User: What surface does this antibody Fv cover on its target, a phage tail assembly chaperone from Secundilactobacillus kimchicus?

Target: MSDIIKIAVPELGLRKPREVVAKNKTVRRVWALQLQEVKLAQIQDEAMTSDEDAIKAYESVIKMLDDNEEFLVEVLKLTDKQKDALEELSQSEFARLNARVQMAIIHSEDSLAVSDEQAEPDTDPKLSDANA

Starting design: VH: QVQLQQSGAELVRPGTSVKVSCKASGYPMFLSRMEWIKQRPGQGLEWIGVINPALGYVNYNEKFRVKATLTADKSSSTAYMQLSSLTSDDSAVYFCARLRKNYWGQGTLVTVSA VL: DIVMTQAAPSVPVTPGESVSISCRSSKSLLHPLIGQTLFWFLQRPGQSPQVLIYRASNRMSGVPDRFSGSGSGTAFTLRISRVEAEDVGVYYCMQYDLYTRTFGSGTRLEIK

The predicted pose of the binder on its target:
Amino acid sequence: MSDIIKIAVPELGLRKPREVVAKNKTVRRVWALQLQEVKLAQIQDEAMTSDEDAIKAYESVIKMLDDNEEFLVEVLKLTDKQKDALEELSQSEFARLNARVQMAIIHSEDSLAVSDEQAEPDTDPKLSDANA
Amino acid sequence: QVQLQQSGAELVRPGTSVKVSCKASGYPMFLSRMEWIKQRPGQGLEWIGVINPALGYVNYNEKFRVKATLTADKSSSTAYMQLSSLTSDDSAVYFCARLRKNYWGQGTLVTVSA
Amino acid sequence: DIVMTQAAPSVPVTPGESVSISCRSSKSLLHPLIGQTLFWFLQRPGQSPQVLIYRASNRMSGVPDRFSGSGSGTAFTLRISRVEAEDVGVYYCMQYDLYTRTFGSGTRLEIK
């Protein structure tokens, strides 16, 4: 049985919540992204000043960002124009949207149709605005 | 040579805000996580939060979620902590740190006085 | 919420002797991907804190081998053998997971 959840996407200019079908495959993909984030935190914590360690940290950050973006495009079924808008978000806006979508999908398995006006993730951070 | 250099002591009035800086040199601060820690005079350590600048991700101790705002600027390699609506309970030394590598700022004394 | 307890607020020690500092958590600190999510810190008088031990038992670079950490789950110990005068200060444990941290209340080591 697939659950349908409604996710607010105001960051991309969407006035209505986007409907997402939380298939078992989709939930497993969110868990895989969560695991990847834990592994990245380990790499970031361990990175030293050596060029090799810095390169590894860069590559892992880029892959995490790319995998999160690919996830959002596919799960939210974004058009090319909406994908362009996604890529124009600040890093803090992107992080907030990504966390909201992932948490909404995980929580749909535990409670049917978390359908408040907006799903708030447990780890939704305050956004950094140091971008110049 | 790694250094975390914090901004100088602040003497501020209740109800105002203050912004403490932590400038990193000798490593790519943007690619790592930065912790902020509070210590009131004669008291123990309290964790405020952690920022991951590369992901745009911040986690706070719930006690500080409204009080503190953590940001970072990649181009200047500087992390910031802003404290709002200051009261005497906010008078403390504040540290920035990268824990796993044992990099610490020297601490910034904030004194909130009428 | 994880509560971190350091039952002893201070411990006196004679130089050259060994001492143990205890820390307990209200909840297991074992993370299947990270390990035992516990740090030990030392703050000497007038200085910034420093990390001594990560993942409950791993010494940070430059930390003498007379410092050792042990324990798992909810009970942890920092042992200091052959205590020296420069070991005076306050010792903190801290739990961490991916997202949160909690310090213990601290244990002051005093030379007698």

Reply: It covers a mostly helical surface, with hydrophobic residues such as L35, V38, Y58 and V61 and a polar stretch at Q44, D45 and E46. All structures and binding effects here are computed, not measured. H: and L: mark the heavy and light chains, target residues have no prefix, and numbering is sequential along each chain.

User: The first trial is H:Y27M in CDR-H1, where the tyrosine only grazes T49. What happens?

Reply: It ranks worse than the start. Methionine makes no lasting contact, the pose shifts, and hydrogen bonds from H:L31 to Q44 and H:K101 to E46 disappear. The tyrosine may help shape the loop.

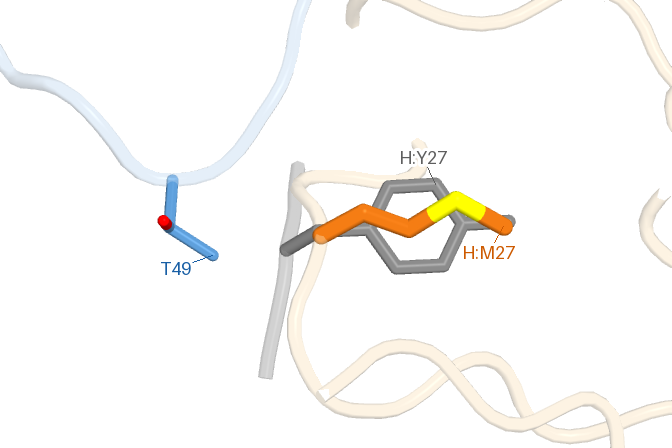
H:Y27M near T49, with the old side chain gray, the new one orange and target residues blue. These views use one predicted model apiece and draw its polar contacts as dashes; only those that persist from model to model count as bonds in the text.

User: And H:Y57S in CDR-H2, where tyrosine brushes E37?

Reply: It comes out ahead in the prediction and becomes the working design. Serine only skims A95, but the pose adjusts so that H:L31 meets A54, H:L55 meets M64 and L:L33 meets K39. Removing the ring probably lets other residues settle closer.

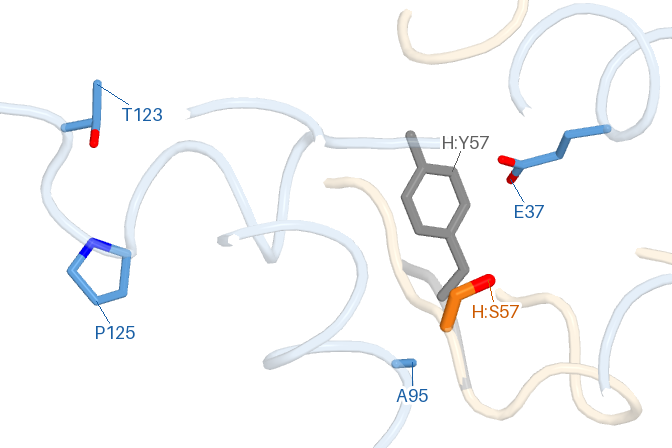
H:Y57S with E37, A95, T123 and P125.

User: H:R100 in CDR-H3 lies against D45 and E46, forming a salt bridge with E46. What about H:R100G?

Reply: Predicted affinity decreases sharply. Glycine hardly reaches D45, the pose moves, and H:R98 loses its hydrogen bond to the A47 backbone. This acidic patch seems to need arginine's reach and positive charge.

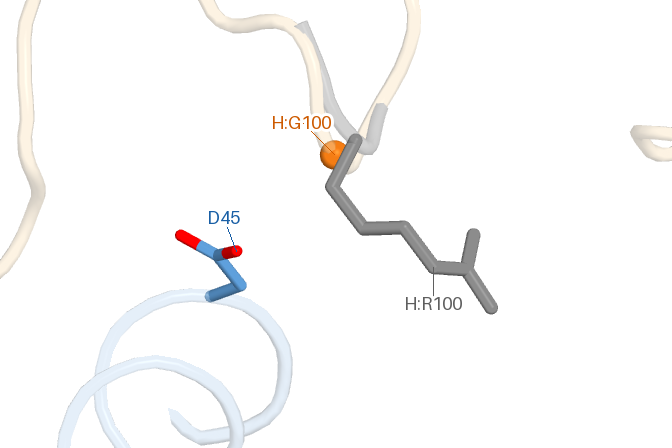
H:R100G near D45, with the old binder overlaid on the new pose.

User: How does H:S57G fare, given serine's slight contact with A95?

Reply: It is inferior by the score, so serine stays. Glycine brushes A95 and A132, while L:L33 leaves L35. Added loop flexibility could be the cost.

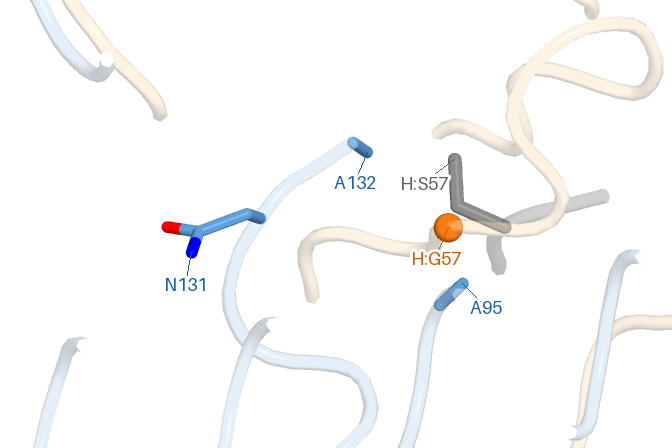
H:S57G with A95, N131 and A132.

User: Next door, H:G56 lightly touches Q91, S92 and A95. What does H:G56N do?

Reply: It comes out behind in the prediction. Asparagine rests on Q91, but the pose shifts and H:A54 loses both V61 and its backbone hydrogen bond to Q91. There may be too little room for a side chain.

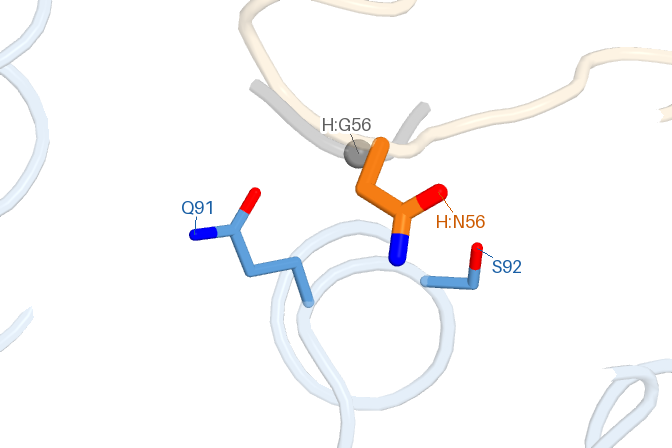
H:G56N with Q91 and S92.

User: H:L31 in CDR-H1 sits against A54, A57 and Y58, and its backbone hydrogen-bonds to Q44. What about H:L31K?

Reply: It ranks far worse. Lysine keeps A54 and Y58 but loses A57 and the Q44 bond, and the shifted pose puts H:R65 near the like-charged R96. This hydrophobic patch probably accommodates a charge poorly.

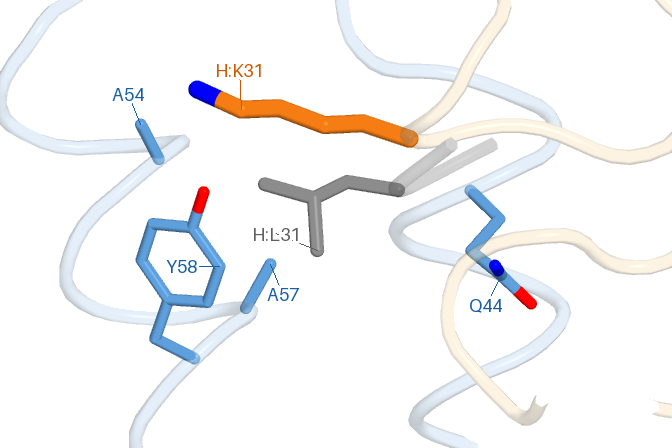
H:L31K with Q44, A54, A57 and Y58.

User: What if the glycine beside Q91, S92 and A95 becomes lysine, H:G56K?

Reply: That is predicted to be harmful. Like asparagine, lysine leans on Q91, the pose moves, and the hydrogen bond from H:A54 to Q91 breaks. The shared pattern suggests crowding, or a turn that needs glycine's backbone freedom.

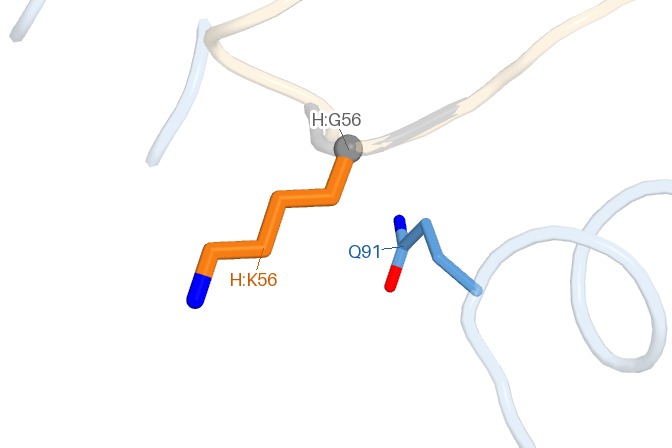
H:G56K near Q91, with the old binder overlaid on the new pose.

User: And H:S57V, replacing the serine that skims A95?

Reply: It is predicted to be harmless but brings no gain, so serine remains. Valine grazes E37 and A95, and L:Y99 loses a hydrogen bond to Q34. A compact, uncharged side chain seems sufficient.

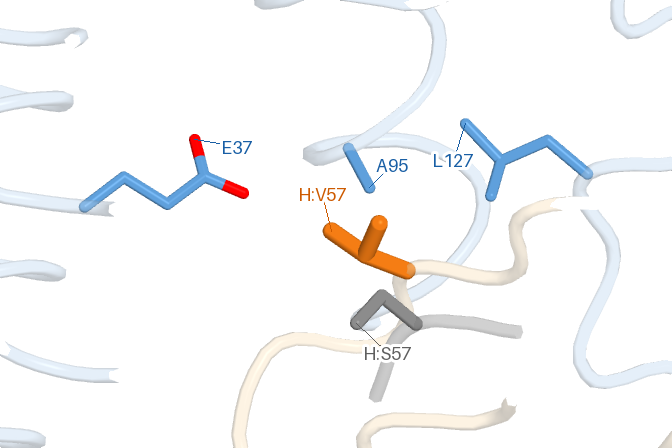
H:S57V with E37, A95 and L127.

User: In CDR-L1, L:L33 nestles against L35 and K39. How does L:L33F do?

Reply: Predicted affinity increases, and it joins H:Y57S in the working design. Phenylalanine keeps the same partners. Its broader ring may cover L35 and the hydrocarbon stem of K39 more fully.

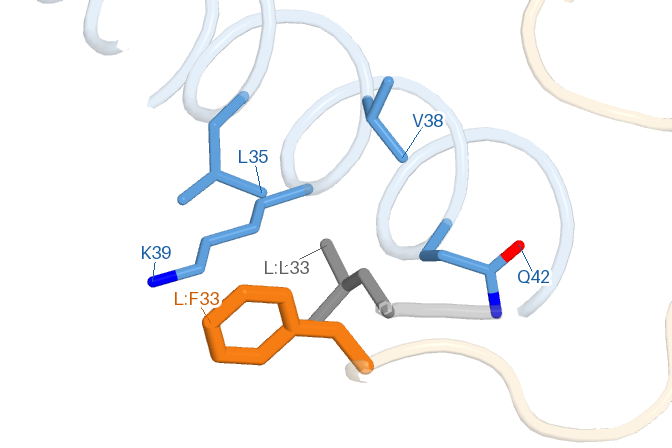
L:L33F with L35, V38, K39 and Q42.

User: H:N52 in CDR-H2 hydrogen-bonds to Q44. What comes of H:N52D?

Reply: It ranks worse. The hydrogen bond survives, so contacts alone don't explain this. A negative charge may be costly to bury near the acidic D45.

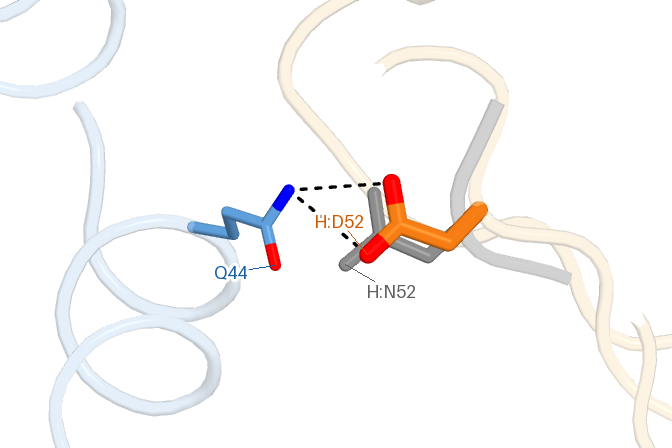
H:N52D with Q44.

User: H:P28 in CDR-H1 has no stable contact with the target. What about H:P28Y?

Reply: It comes out behind in the prediction, even though tyrosine hydrogen-bonds to D51 and lies against A54. Proline's rigidity may be worth more to the loop than those additions.

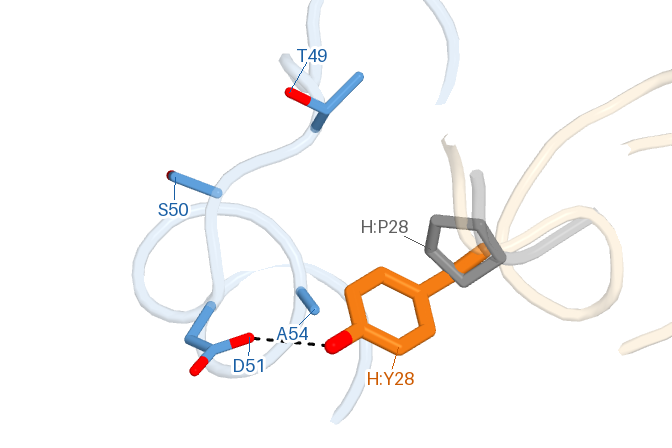
H:P28Y with T49, S50, D51 and A54.

User: What does H:R100F do in place of the arginine that covers D45 and pairs with E46?

Reply: Predicted affinity decreases. The ring rests on D45 but loses E46 and the salt bridge. Bulk apparently replaces only part of what arginine offers.

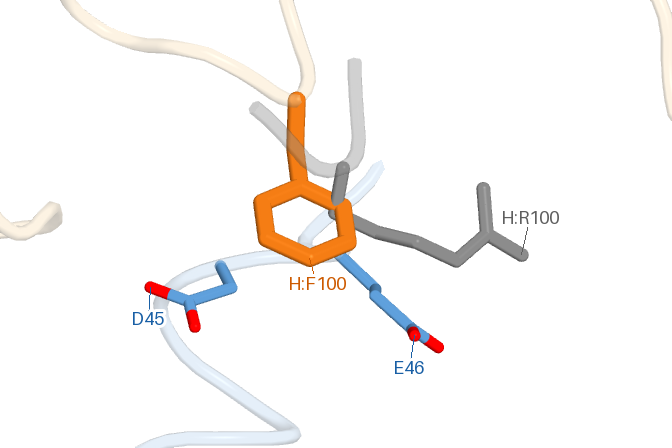
H:R100F with D45 and E46.

User: L:D97 in CDR-L3 makes no consistent target contact. How does L:D97T fare?

Reply: It is inferior by the score. Threonine reaches L112, but the pose shifts, separating H:R100 from E46 and breaking the bond between H:A54 and Q91. Those losses likely outweigh the new packing.

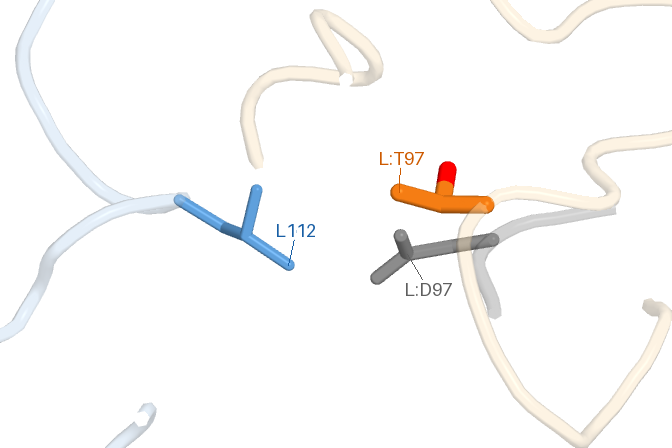
L:D97T near L112, with the old binder overlaid on the new pose.

User: H:V58 in CDR-H2 brushes the target's tail, S128 through A132. And H:V58W?

Reply: It ranks worse. Tryptophan lies against R96, and H:R65 gains a hydrogen bond to the K126 backbone. These contacts don't account for the drop, though the large ring may fit awkwardly beside the tail.

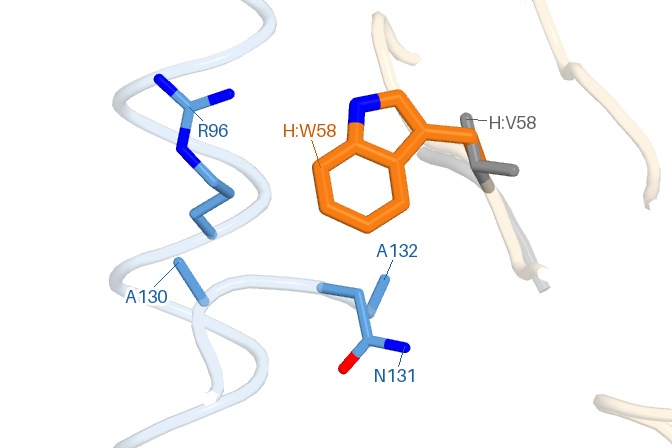
H:V58W with R96, A130, N131 and A132.

User: What about H:Y27N, at the tyrosine that grazes T49?

Reply: It comes out far behind in the prediction. Asparagine finds no lasting partner, and the binder adopts a different pose. Together with the methionine result, this suggests the aromatic ring supports CDR-H1.

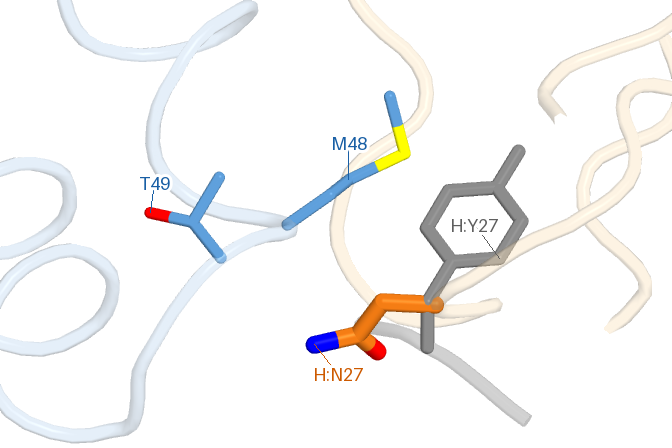
H:Y27N with M48 and T49.

User: H:S57 now lightly touches E37, A95 and A132. What does H:S57D do?

Reply: It is predicted to be very harmful. Aspartate sits close to E37, and repulsion between the negative charges probably outweighs gains elsewhere, such as H:F30 meeting Y58.

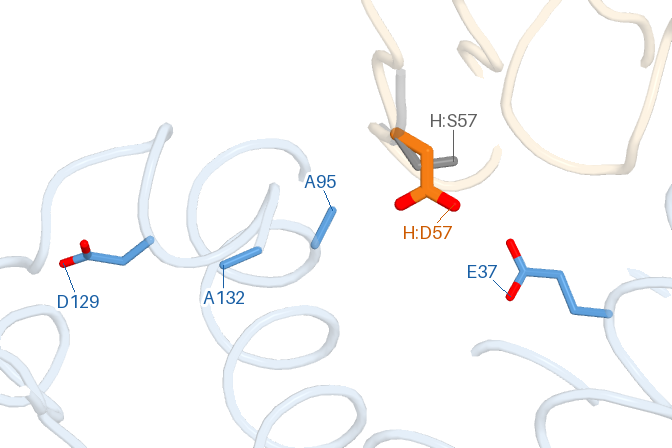
H:S57D with E37, A95, D129 and A132.

User: Which design is best overall?

Reply: The one carrying H:Y57S and L:L33F. It ranks far better than the start, and its interface is predicted with confidence.

Final design: VH: QVQLQQSGAELVRPGTSVKVSCKASGYPMFLSRMEWIKQRPGQGLEWIGVINPALGSVNYNEKFRVKATLTADKSSSTAYMQLSSLTSDDSAVYFCARLRKNYWGQGTLVTVSA VL: DIVMTQAAPSVPVTPGESVSISCRSSKSLLHPFIGQTLFWFLQRPGQSPQVLIYRASNRMSGVPDRFSGSGSGTAFTLRISRVEAEDVGVYYCMQYDLYTRTFGSGTRLEIK

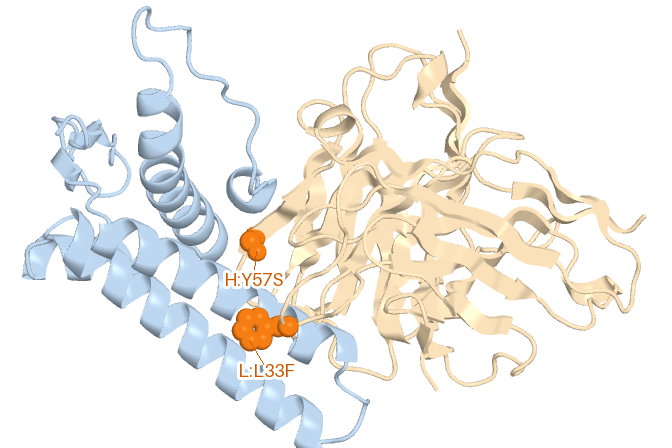
The whole final complex, with the target pale blue, the binder pale orange and side chains that differ from the start as orange spheres.

User: So what does this target want from a binder?

Reply: The predictions favor positive charges facing the acidic patch: H:R100 and L:R55 at E46, and H:R33 at D45. Hydrogen bonds surround them, from neutral H:N52 and the H:L31 backbone to Q44, and from H:R98 and H:K101 to the target's backbone. Of these charged positions, only H:R100 is probed by substitution.

They also favor hydrophobic side chains on the helices: H:L31 on A54 and Y58, H:A54 on V61, H:L55 on L40, M64 and L65, L:L98 on V38, and aromatic L:F33 on L35 and K39. CDR-H2 does best with H:G56 and a compact, uncharged residue such as serine or valine at H:57, while CDR-H1 does best keeping H:Y27 and H:P28.

The changes to avoid, by these predictions, are a negative charge at H:52 or H:57, lysine at H:31, large rings at H:57 or H:58, and new contacts that come at the expense of the E46 salt bridge or the Q91 hydrogen bond.